Reading a Minibinder's Interface, One Substitution at a Time

The target is a RiboL-PSP-HEPN domain-containing protein from Bacillales, and the binder is a small helical protein of 66 residues.

Target sequence: METIIDIQFKENKELLDFLEGQNEVSFRNDMDNKLKKILLLSGASYFEKEITDIVVKYIQEHSAGNDFIVSFVKNKAIQRQYHTYFDWKGKNANQFWGLFGSDFKTETEKQIKEKELESNVKSFLELGELRNNLVHQNAGTYVIDKTTEEIYGLYRNALPFLSYLRERLS

Starting binder: MKEAKKIRNAMKLLERFKEVVEELIKRDSKDDDDNKKEIKILEELYEQVAKYYEPFEKKEKKAKKK

This is the structural model for those sequences.
């Protein structure tokens, strides 16, 4: 299914190809540098929204209709917590699995290996790490050492992790 | 004729991009220090993209007057 990020990448590529066809190489490169930063932030925001929605829905569906439990979890474990869920510099999502208990973590680690999703998790974490670097530095001067295609590739390769997570927390 | 069509295509692509950036700015109404920094960065990048968009707008306006 095509997402807003897929559409954004296509539109960015069409613009850059147009500028290259006009012999506007300097302008094309400067625009590419700005557009890749926007693509990176857009991709990271997409995952933040989708994962937060997955967690909210999971709590709602498994709290037996108790709105007070749902509110407590939202206030203490969801709002403003997304970026604390993951070790963005790491290689796995075990910190996140651990939030649901040791049995959940152990089972989920096995499933990730069996389904061969390790590279998908790594791409998700790397995209998030790139976003964190951009947000915590001066974005106007920060240079992303990846091409637009590589950033899009991280986003695309992270989608199977999102699909797994949606199933796992259903 | 080719120039006018190319300018129109560039303007159309930039308008779609502006819409995407505007959607990202709307993504979270809750105040979060990390998300506030992200929104500010997106707004600054949008302004920089809009600055590069201006020459295409001017060419489009001149083409329409003819």
């Amino acid at each position: 299914m095509e997402t807003i990020i897929d559409i954004q990448f296509k539109e960015n590529k069409e613009l850059l190809d147009f500028l290259e066809g006009q012999n506007e190489v300097s302008f094309r490169n400067d625009m590419d540098n700005k557009l890749k930063k926007i693509l990176l932030l857009s991709g990271a925001s997409y995952f933040e929204k989708e994962i937060t929605d997955i967690v909210v829905k999971y709590i709602q569906e498994h709290s037996a209709g108790n709105d007070f439990i749902v509110s407590f979890v939202k206030n203490k474990a969801i709002q403003r917590q997304y970026h604390t869920y993951f070790d963005w510099k790491g290689k796995n999502a075990n910190q996140f699995w651990g939030l649901f208990g040791s049995d959940f973590k152990t089972e989920t680690e096995k499933q990730i290996k069996e389904k061969e999703l390790e590279s998908n998790v790594k791409s998700f974490l790397e995209l998030g790490e790139l976003r964190n670097n951009l947000v915590h530095q001066n974005a106007g001067t920060y240079v992303i050492d990846k091409t637009t295609e590589e950033i899009y590739g991280l986003y695309r390769n992270a989608l199977p992790f999102l699909s797994y997570l949606r199933e796992r927390l259903s | 004729m080719k120039e006018a069509k190319k300018i129109r295509n560039a303007m159309k692509l930039l308008e779609r991009f502006k819409e995407v950036v505007e959607e990202l700015i709307k993504r979270d109404s809750k105040d979060d220090d990390d998300n506030k920094k992200e929104i500010k960065i997106l707004e600054e990048l949008y302004e920089q993209v809009a600055k590069y968009y201006e020459p295409f707008e001017k060419k489009e306006k001149k083409a329409k007057k003819k």

Every structure and every outcome described here is a computed estimate, not a measurement, and only experiments could confirm any of it.

The first round substitutes D31F+D34Q, both in the loop that joins the binder's two helices. The modelled interface stays about where it was, so neither change is carried forward. The starting binder has no reliably predicted placement on the target, and neither does this variant. One aspartate becomes a large aromatic and the other a neutral amide, but there are no trustworthy contacts to explain the result.

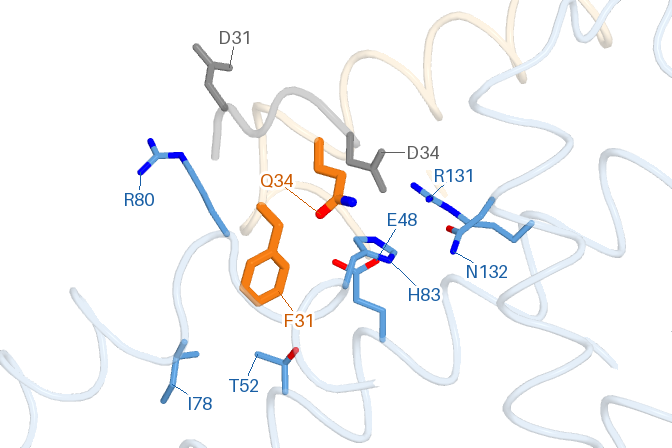
Close-up of D31F and D34Q, with the old side chains in gray, the new ones in orange and target residues including E48, R80, H83 and R131 in blue. Only one of the repeated predictions is pictured each time, with dashes for its possible hydrogen bonds; only those that persist from model to model count as bonds in the text.

Next comes D34E alone, again in the binder's loop. It leaves the modelled interface essentially unchanged, and the starting design remains the current lead. Glutamate keeps aspartate's negative charge on a slightly longer side chain, so this is a mild change. The placement is still too uncertain to say what either residue touches.

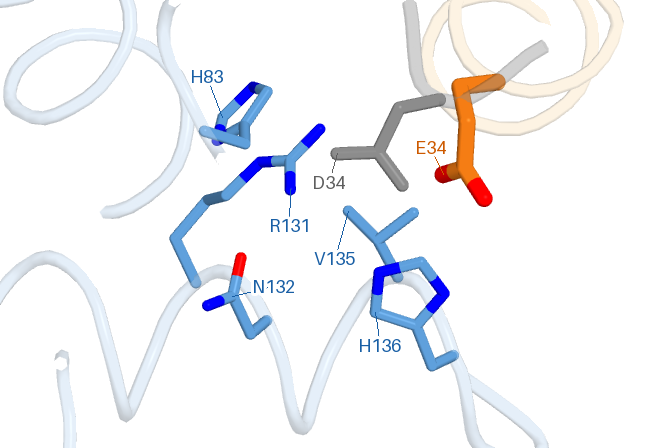
Close-up of D34E beside target residues H83, R131, N132, V135 and H136.

D32T+D34N+L45Y removes two negative charges from the loop and puts an aromatic ring on the binder's second helix. The modelled interface deteriorates, and the three substitutions are dropped. With no dependable contacts before or after, the loss can't be assigned to the loop or to the helix.

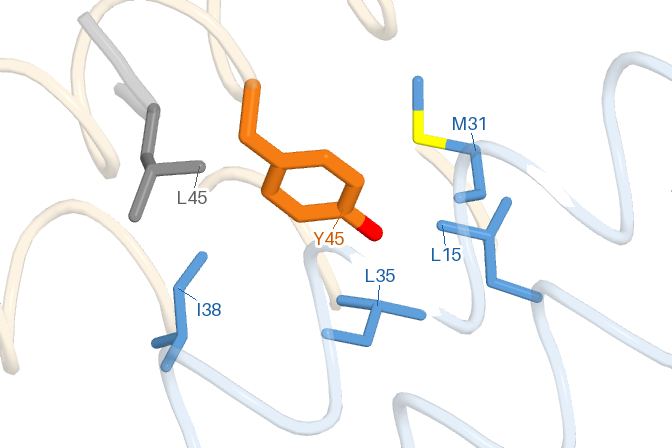
Close-up of L45Y, with the old binder laid onto the new pose, near target residues L15, M31, L35 and I38.

The following round combines D34E with two tyrosines on the second helix, I41Y and V49Y. Here too the modelled interface deteriorates, and the lead stays as it was. D34E alone made no real difference, so the tyrosines are the likelier cause, perhaps because they are bulkier and more polar than the residues they replace. The predicted contacts are too unsure to test that.

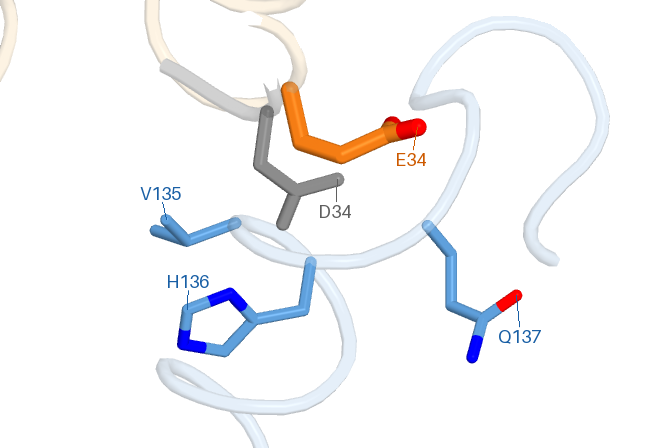
Close-up of D34E, with the old binder laid onto the new pose, near target residues V135, H136 and Q137.

L24N+D34Q swaps a greasy residue on the first helix for a polar one and neutralizes a loop charge. There is no meaningful shift in the modelled interface, and neither substitution is kept. Position 24 has no reliable contact in either model, so this says little about what it needs.

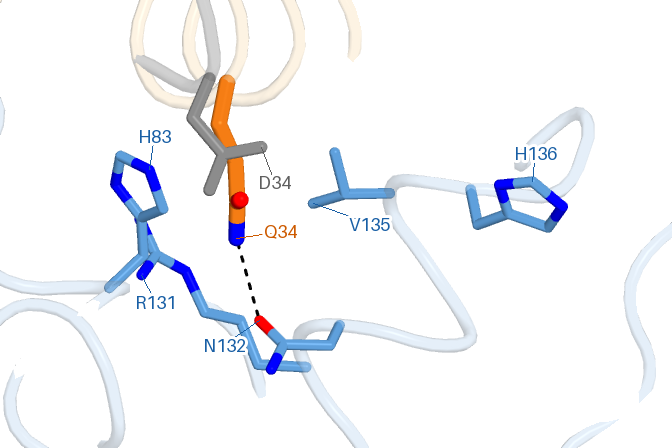
Close-up of D34Q beside target residues H83, R131, N132, V135 and H136.

F17N is a single substitution on the first helix, trading a large aromatic for a small amide. The modelled interface improves, and N17 enters the current lead. F17 had no dependable placement, whereas N17 is predicted to sit against target S42 and hydrogen-bond to it. Asparagine can form that bond and phenylalanine's side chain cannot, which may be part of the gain.

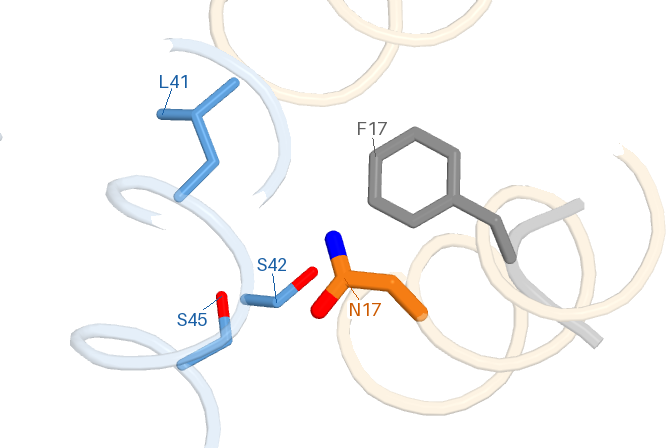
Close-up of F17N, with the old binder laid onto the new pose, near target residues L41, S42 and S45.

Two more first-helix positions change together in N9R+L13N. The modelled interface improves by a large margin, and both are carried forward. N9 had hydrogen-bonded to target E11; R9 forms a salt bridge with it. L13 had rested on I4, I7, Q8 and E11, while N13 keeps only E11 but adds a hydrogen bond. Binder K6 loses its salt bridge with target E14. Pairing a positive arginine with a negative glutamate plausibly helps, though the two substitutions were never separated.

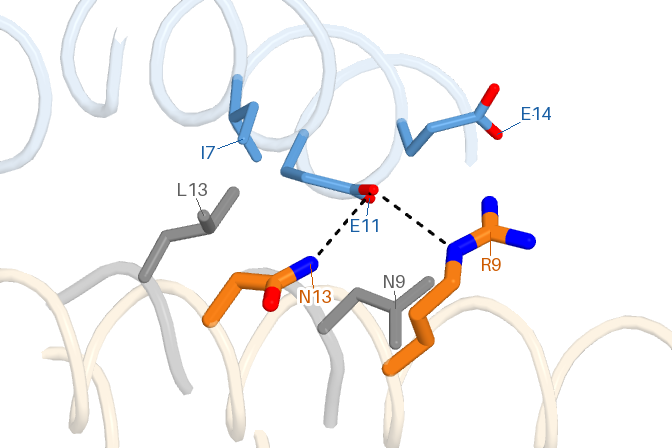
Close-up of N9R and L13N, with the old binder laid onto the new pose, near target residues I7, E11 and E14.

N13A+R27Q then trims two first-helix side chains. The modelled interface deteriorates, so N13 and R27 stay. A13 still touches target E11 but can't hydrogen-bond to it through its side chain, a likely part of the loss. Binder N17 also loses a hydrogen bond to target Q8. At position 27, both arginine and glutamine merely graze target K49.

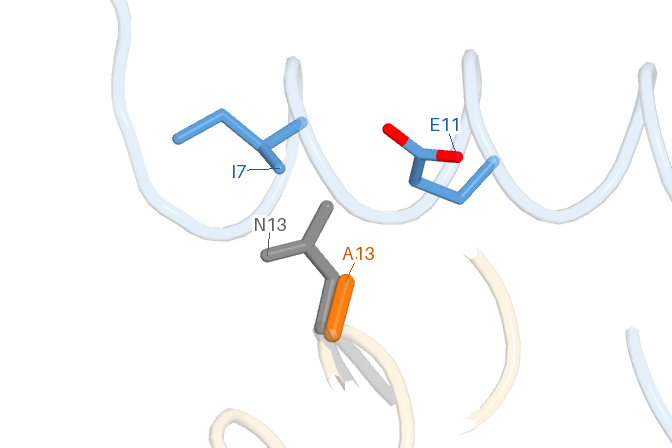
Close-up of N13A beside target residues I7 and E11.

R16K+D34E+P55R touches the first helix, the loop and the second helix. The modelled interface deteriorates sharply, and all three are rejected. Yet E34 keeps D34's salt bridge with target R131 and adds contacts with H83 and H136, while R55 gains a contact with F27. Neither R16 nor K16 holds a lasting contact. Some first-helix contacts disappear, including A10 with target E11 and L14 with target Q8, but the contacts as a whole don't explain so large a drop.

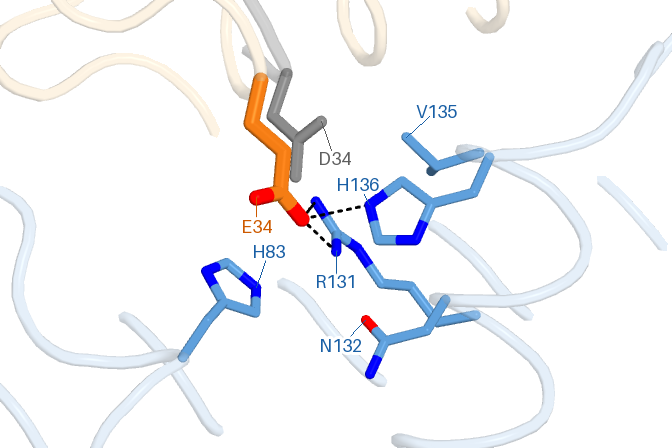
Close-up of D34E beside target residues H83, R131, N132, V135 and H136.

K37N shortens one side chain on the second helix. On its own, it makes the modelled interface deteriorate severely, and K37 is retained. The lysine had rested against target V135, which the asparagine only grazes. The shorter side chain's lost contact is a plausible contributor, even though binder R9 gains a salt bridge with target E14.

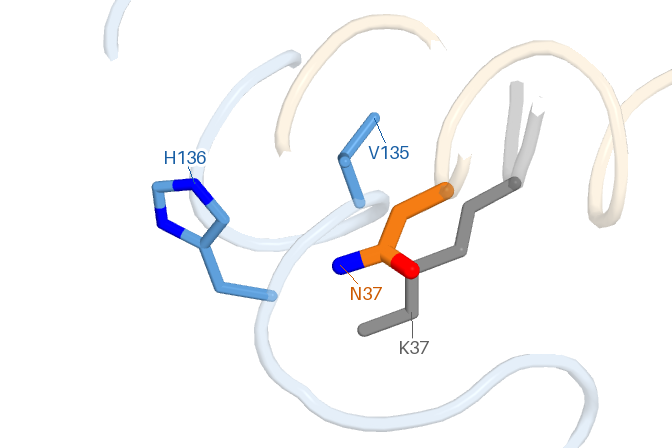
Close-up of K37N beside target residues V135 and H136.

K37N returns in K6Q+N13I+K37N, now alongside two first-helix substitutions. This time the modelled interface improves, and all three join the current lead. The whole binder shifts on the target. Q6 now rests on F18, where K6 had grazed E14; I13 covers E11, E14 and L15; and N37 hydrogen-bonds to the backbone of V135. The greasy I13 may suit its new neighbor L15, but the gain belongs to the combination.

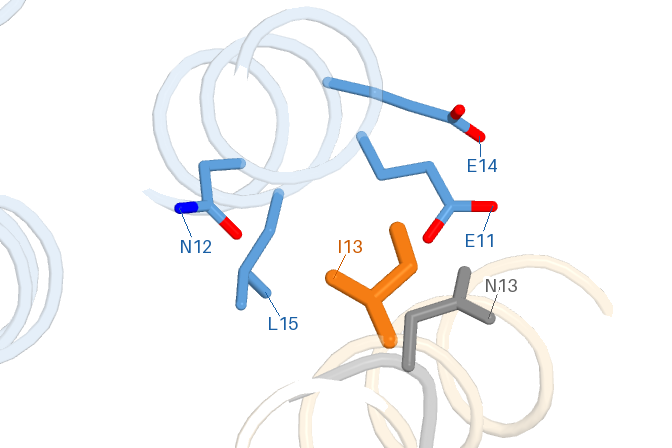
Close-up of N13I, with the old binder laid onto the new pose, near target residues E11, N12, E14 and L15.

Next is E3L+I41L+Y52G, one substitution on the first helix and two on the second. The modelled interface becomes far worse, and none is kept. L3 gains contact with target F18, and L41 touches L41, L134 and A139 of the target. Y52, however, had rested on F27, M31 and K34 and hydrogen-bonded to D30, while G52 just grazes M31. Glycine has no side chain to replace those contacts, probably a major cost, although the pose also shifts.

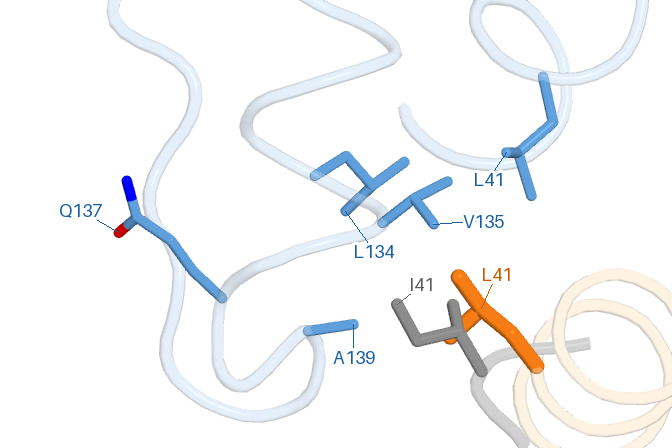
Close-up of I41L beside target residues L41, L134, V135, Q137 and A139.

L45I is a subtle change on the second helix: two greasy side chains of equal size, branched differently. Even so, the modelled interface deteriorates heavily, and L45 stays. I45 still meets target K37 and I38 but loses K34. Elsewhere, binder L24 loses target S42 and binder F56 loses F18. The different branching may fit this spot less well.

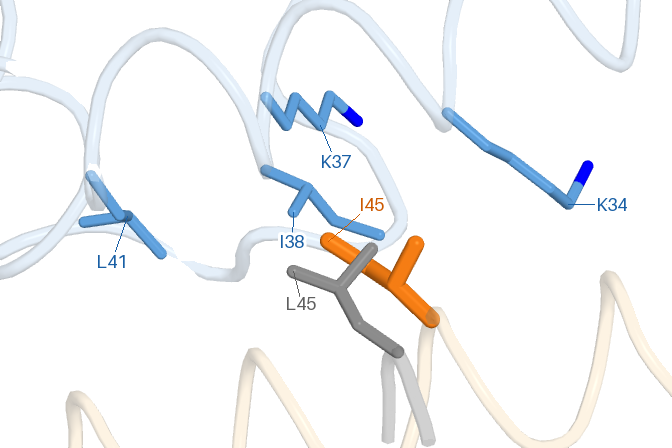
Close-up of L45I beside target residues K34, K37, I38 and L41.

L24R+E38L+L42M alters one first-helix and two second-helix residues. The result is a much poorer modelled interface, and the lead is unchanged. Before, L24 rested on target L41 and S42, L42 on L41, and E38 paired with R131. Afterward, none of the three has a reliable placement. Losing the negative charge opposite R131 may contribute, but the round can't separate the three effects.

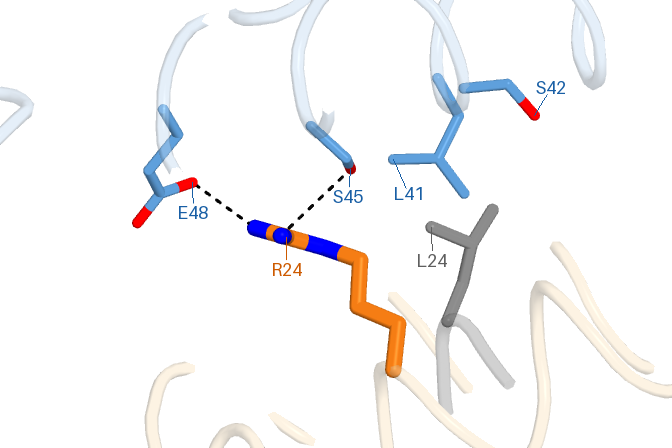
Close-up of L24R beside target residues L41, S42, S45 and E48.

D31R+E44Y+F56L reverses a loop charge and changes two second-helix residues. The modelled interface improves, and all three are carried forward. D31 had sat near target E48, negative against negative; R31 forms a salt bridge with it. E44 held no lasting contact, while Y44 rests on K34, A139 and G140. L56 keeps only F27 of the five residues F56 had touched. Relieving the charge clash is a plausible source of the gain, though no single substitution is isolated.

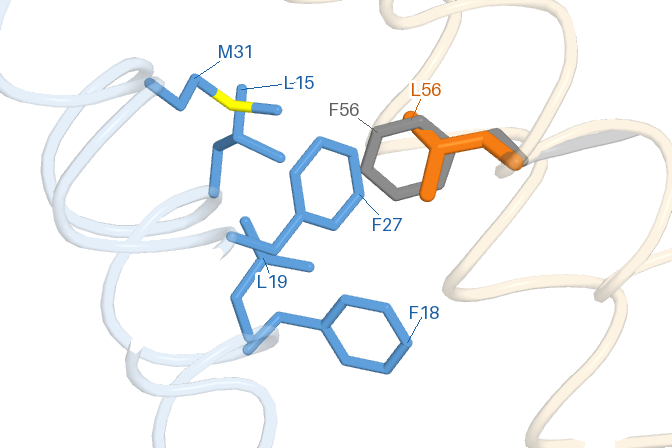
Close-up of F56L beside target residues L15, F18, L19, F27 and M31.

E3S shortens a side chain near the start of the first helix. The modelled interface deteriorates, and E3 remains. E3 had no more than a glancing contact with target Q22, and S3 has none. Binder N37 also loses its hydrogen bond to the backbone of V135. So slight a local contact doesn't clearly account for the result.

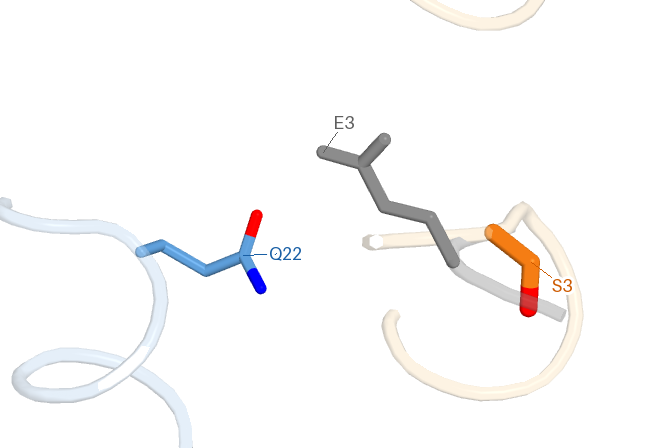
Close-up of E3S beside target residue Q22.

I41L+Y44W+P55K makes three changes along the second helix. The modelled interface neither gains nor loses appreciably, so the current lead stands. L41 reaches L41, L134 and V135 of the target as well as A139, W44 keeps K34 and G140 but drops A139, and K55 stays on F27. Binder N37 loses its hydrogen bond to V135's backbone, which may offset some of the added contact.

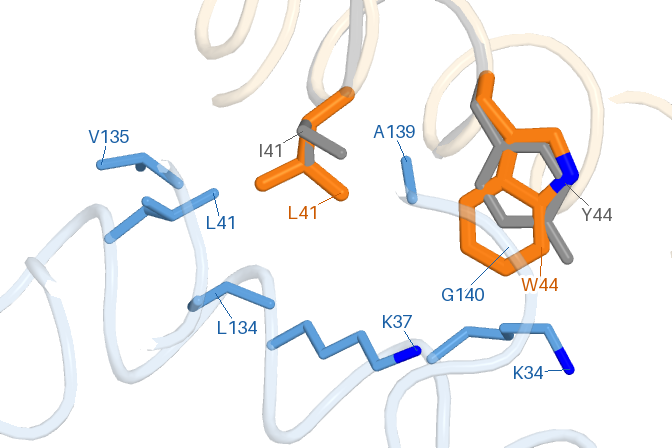
Close-up of I41L and Y44W beside target residues K34, K37, L41, L134, V135, A139 and G140.

R16K+P55R revisits one position on each helix. The modelled interface is practically unchanged, and neither substitution is adopted. K16 keeps R16's contact and salt bridge with target E11, as expected when one positive side chain replaces another. R55 stays against F27 and adds a salt bridge with E24, but that brings no clear overall gain.

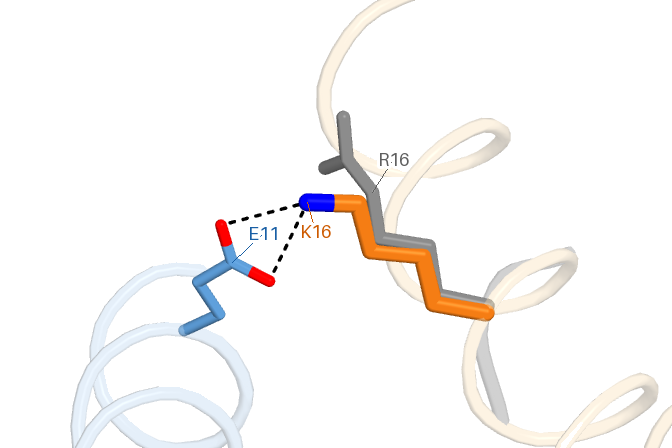
Close-up of R16K beside target residue E11.

The best design is therefore the one that took on D31R+E44Y+F56L. It also carries K6Q, N9R, L13I, F17N and K37N, and its modelled interface is far better than the starting binder's, with a confident predicted placement.

Final binder: MKEAKQIRRAMKILERNKEVVEELIKRDSKRDDDNKNEIKILEYLYEQVAKYYEPLEKKEKKAKKK

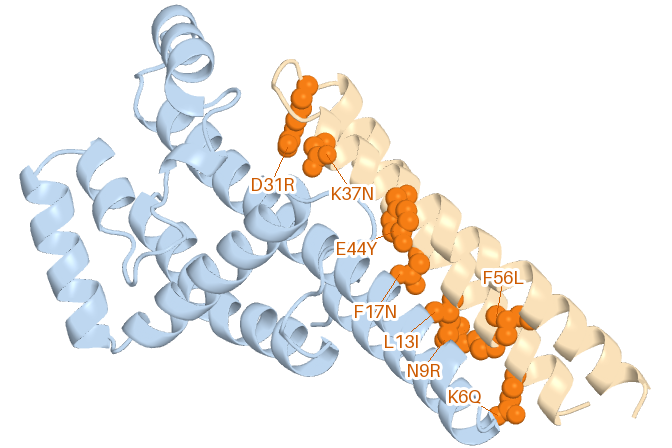
The whole final complex, with the target in pale blue, the binder in pale orange and the side chains that differ from the start shown as orange spheres.

What do the predictions favor against this target? On the first helix, they favor positive charge at positions 9 and 16, facing target E11 and, for R9, E14. Arginine and lysine look interchangeable at 16 in the final setting. Position 13 depends on its surroundings: asparagine and then isoleucine each arrived in improving combinations, while alanine came with a loss. N17 is the clearest single gain, and it hydrogen-bonds to target N12 in the final model. Greasy residues at 14, 20, 21 and 24 cover L15, M31, I38 and L41.

In the loop, R31 and R27 nearby on the first helix pair with target E48, while D32 pairs with R80. None of the replacements tried at D34 gives a clear benefit.

On the second helix, L45 is worth keeping, since even isoleucine is costly there. Y52 holds F27, D30, M31 and K34, and losing it probably hurts. E38 suits R131. Position 44 accepts tyrosine or tryptophan in the combinations tried, and 55 tolerates proline, lysine or arginine in the final setting. N37 needs caution: it fails alone but works beside Q6 and I13.

The things to avoid are negative charge facing E48, loss of the greasy contacts around K34 and I38, and the assumption that a substitution will behave the same way in a different background.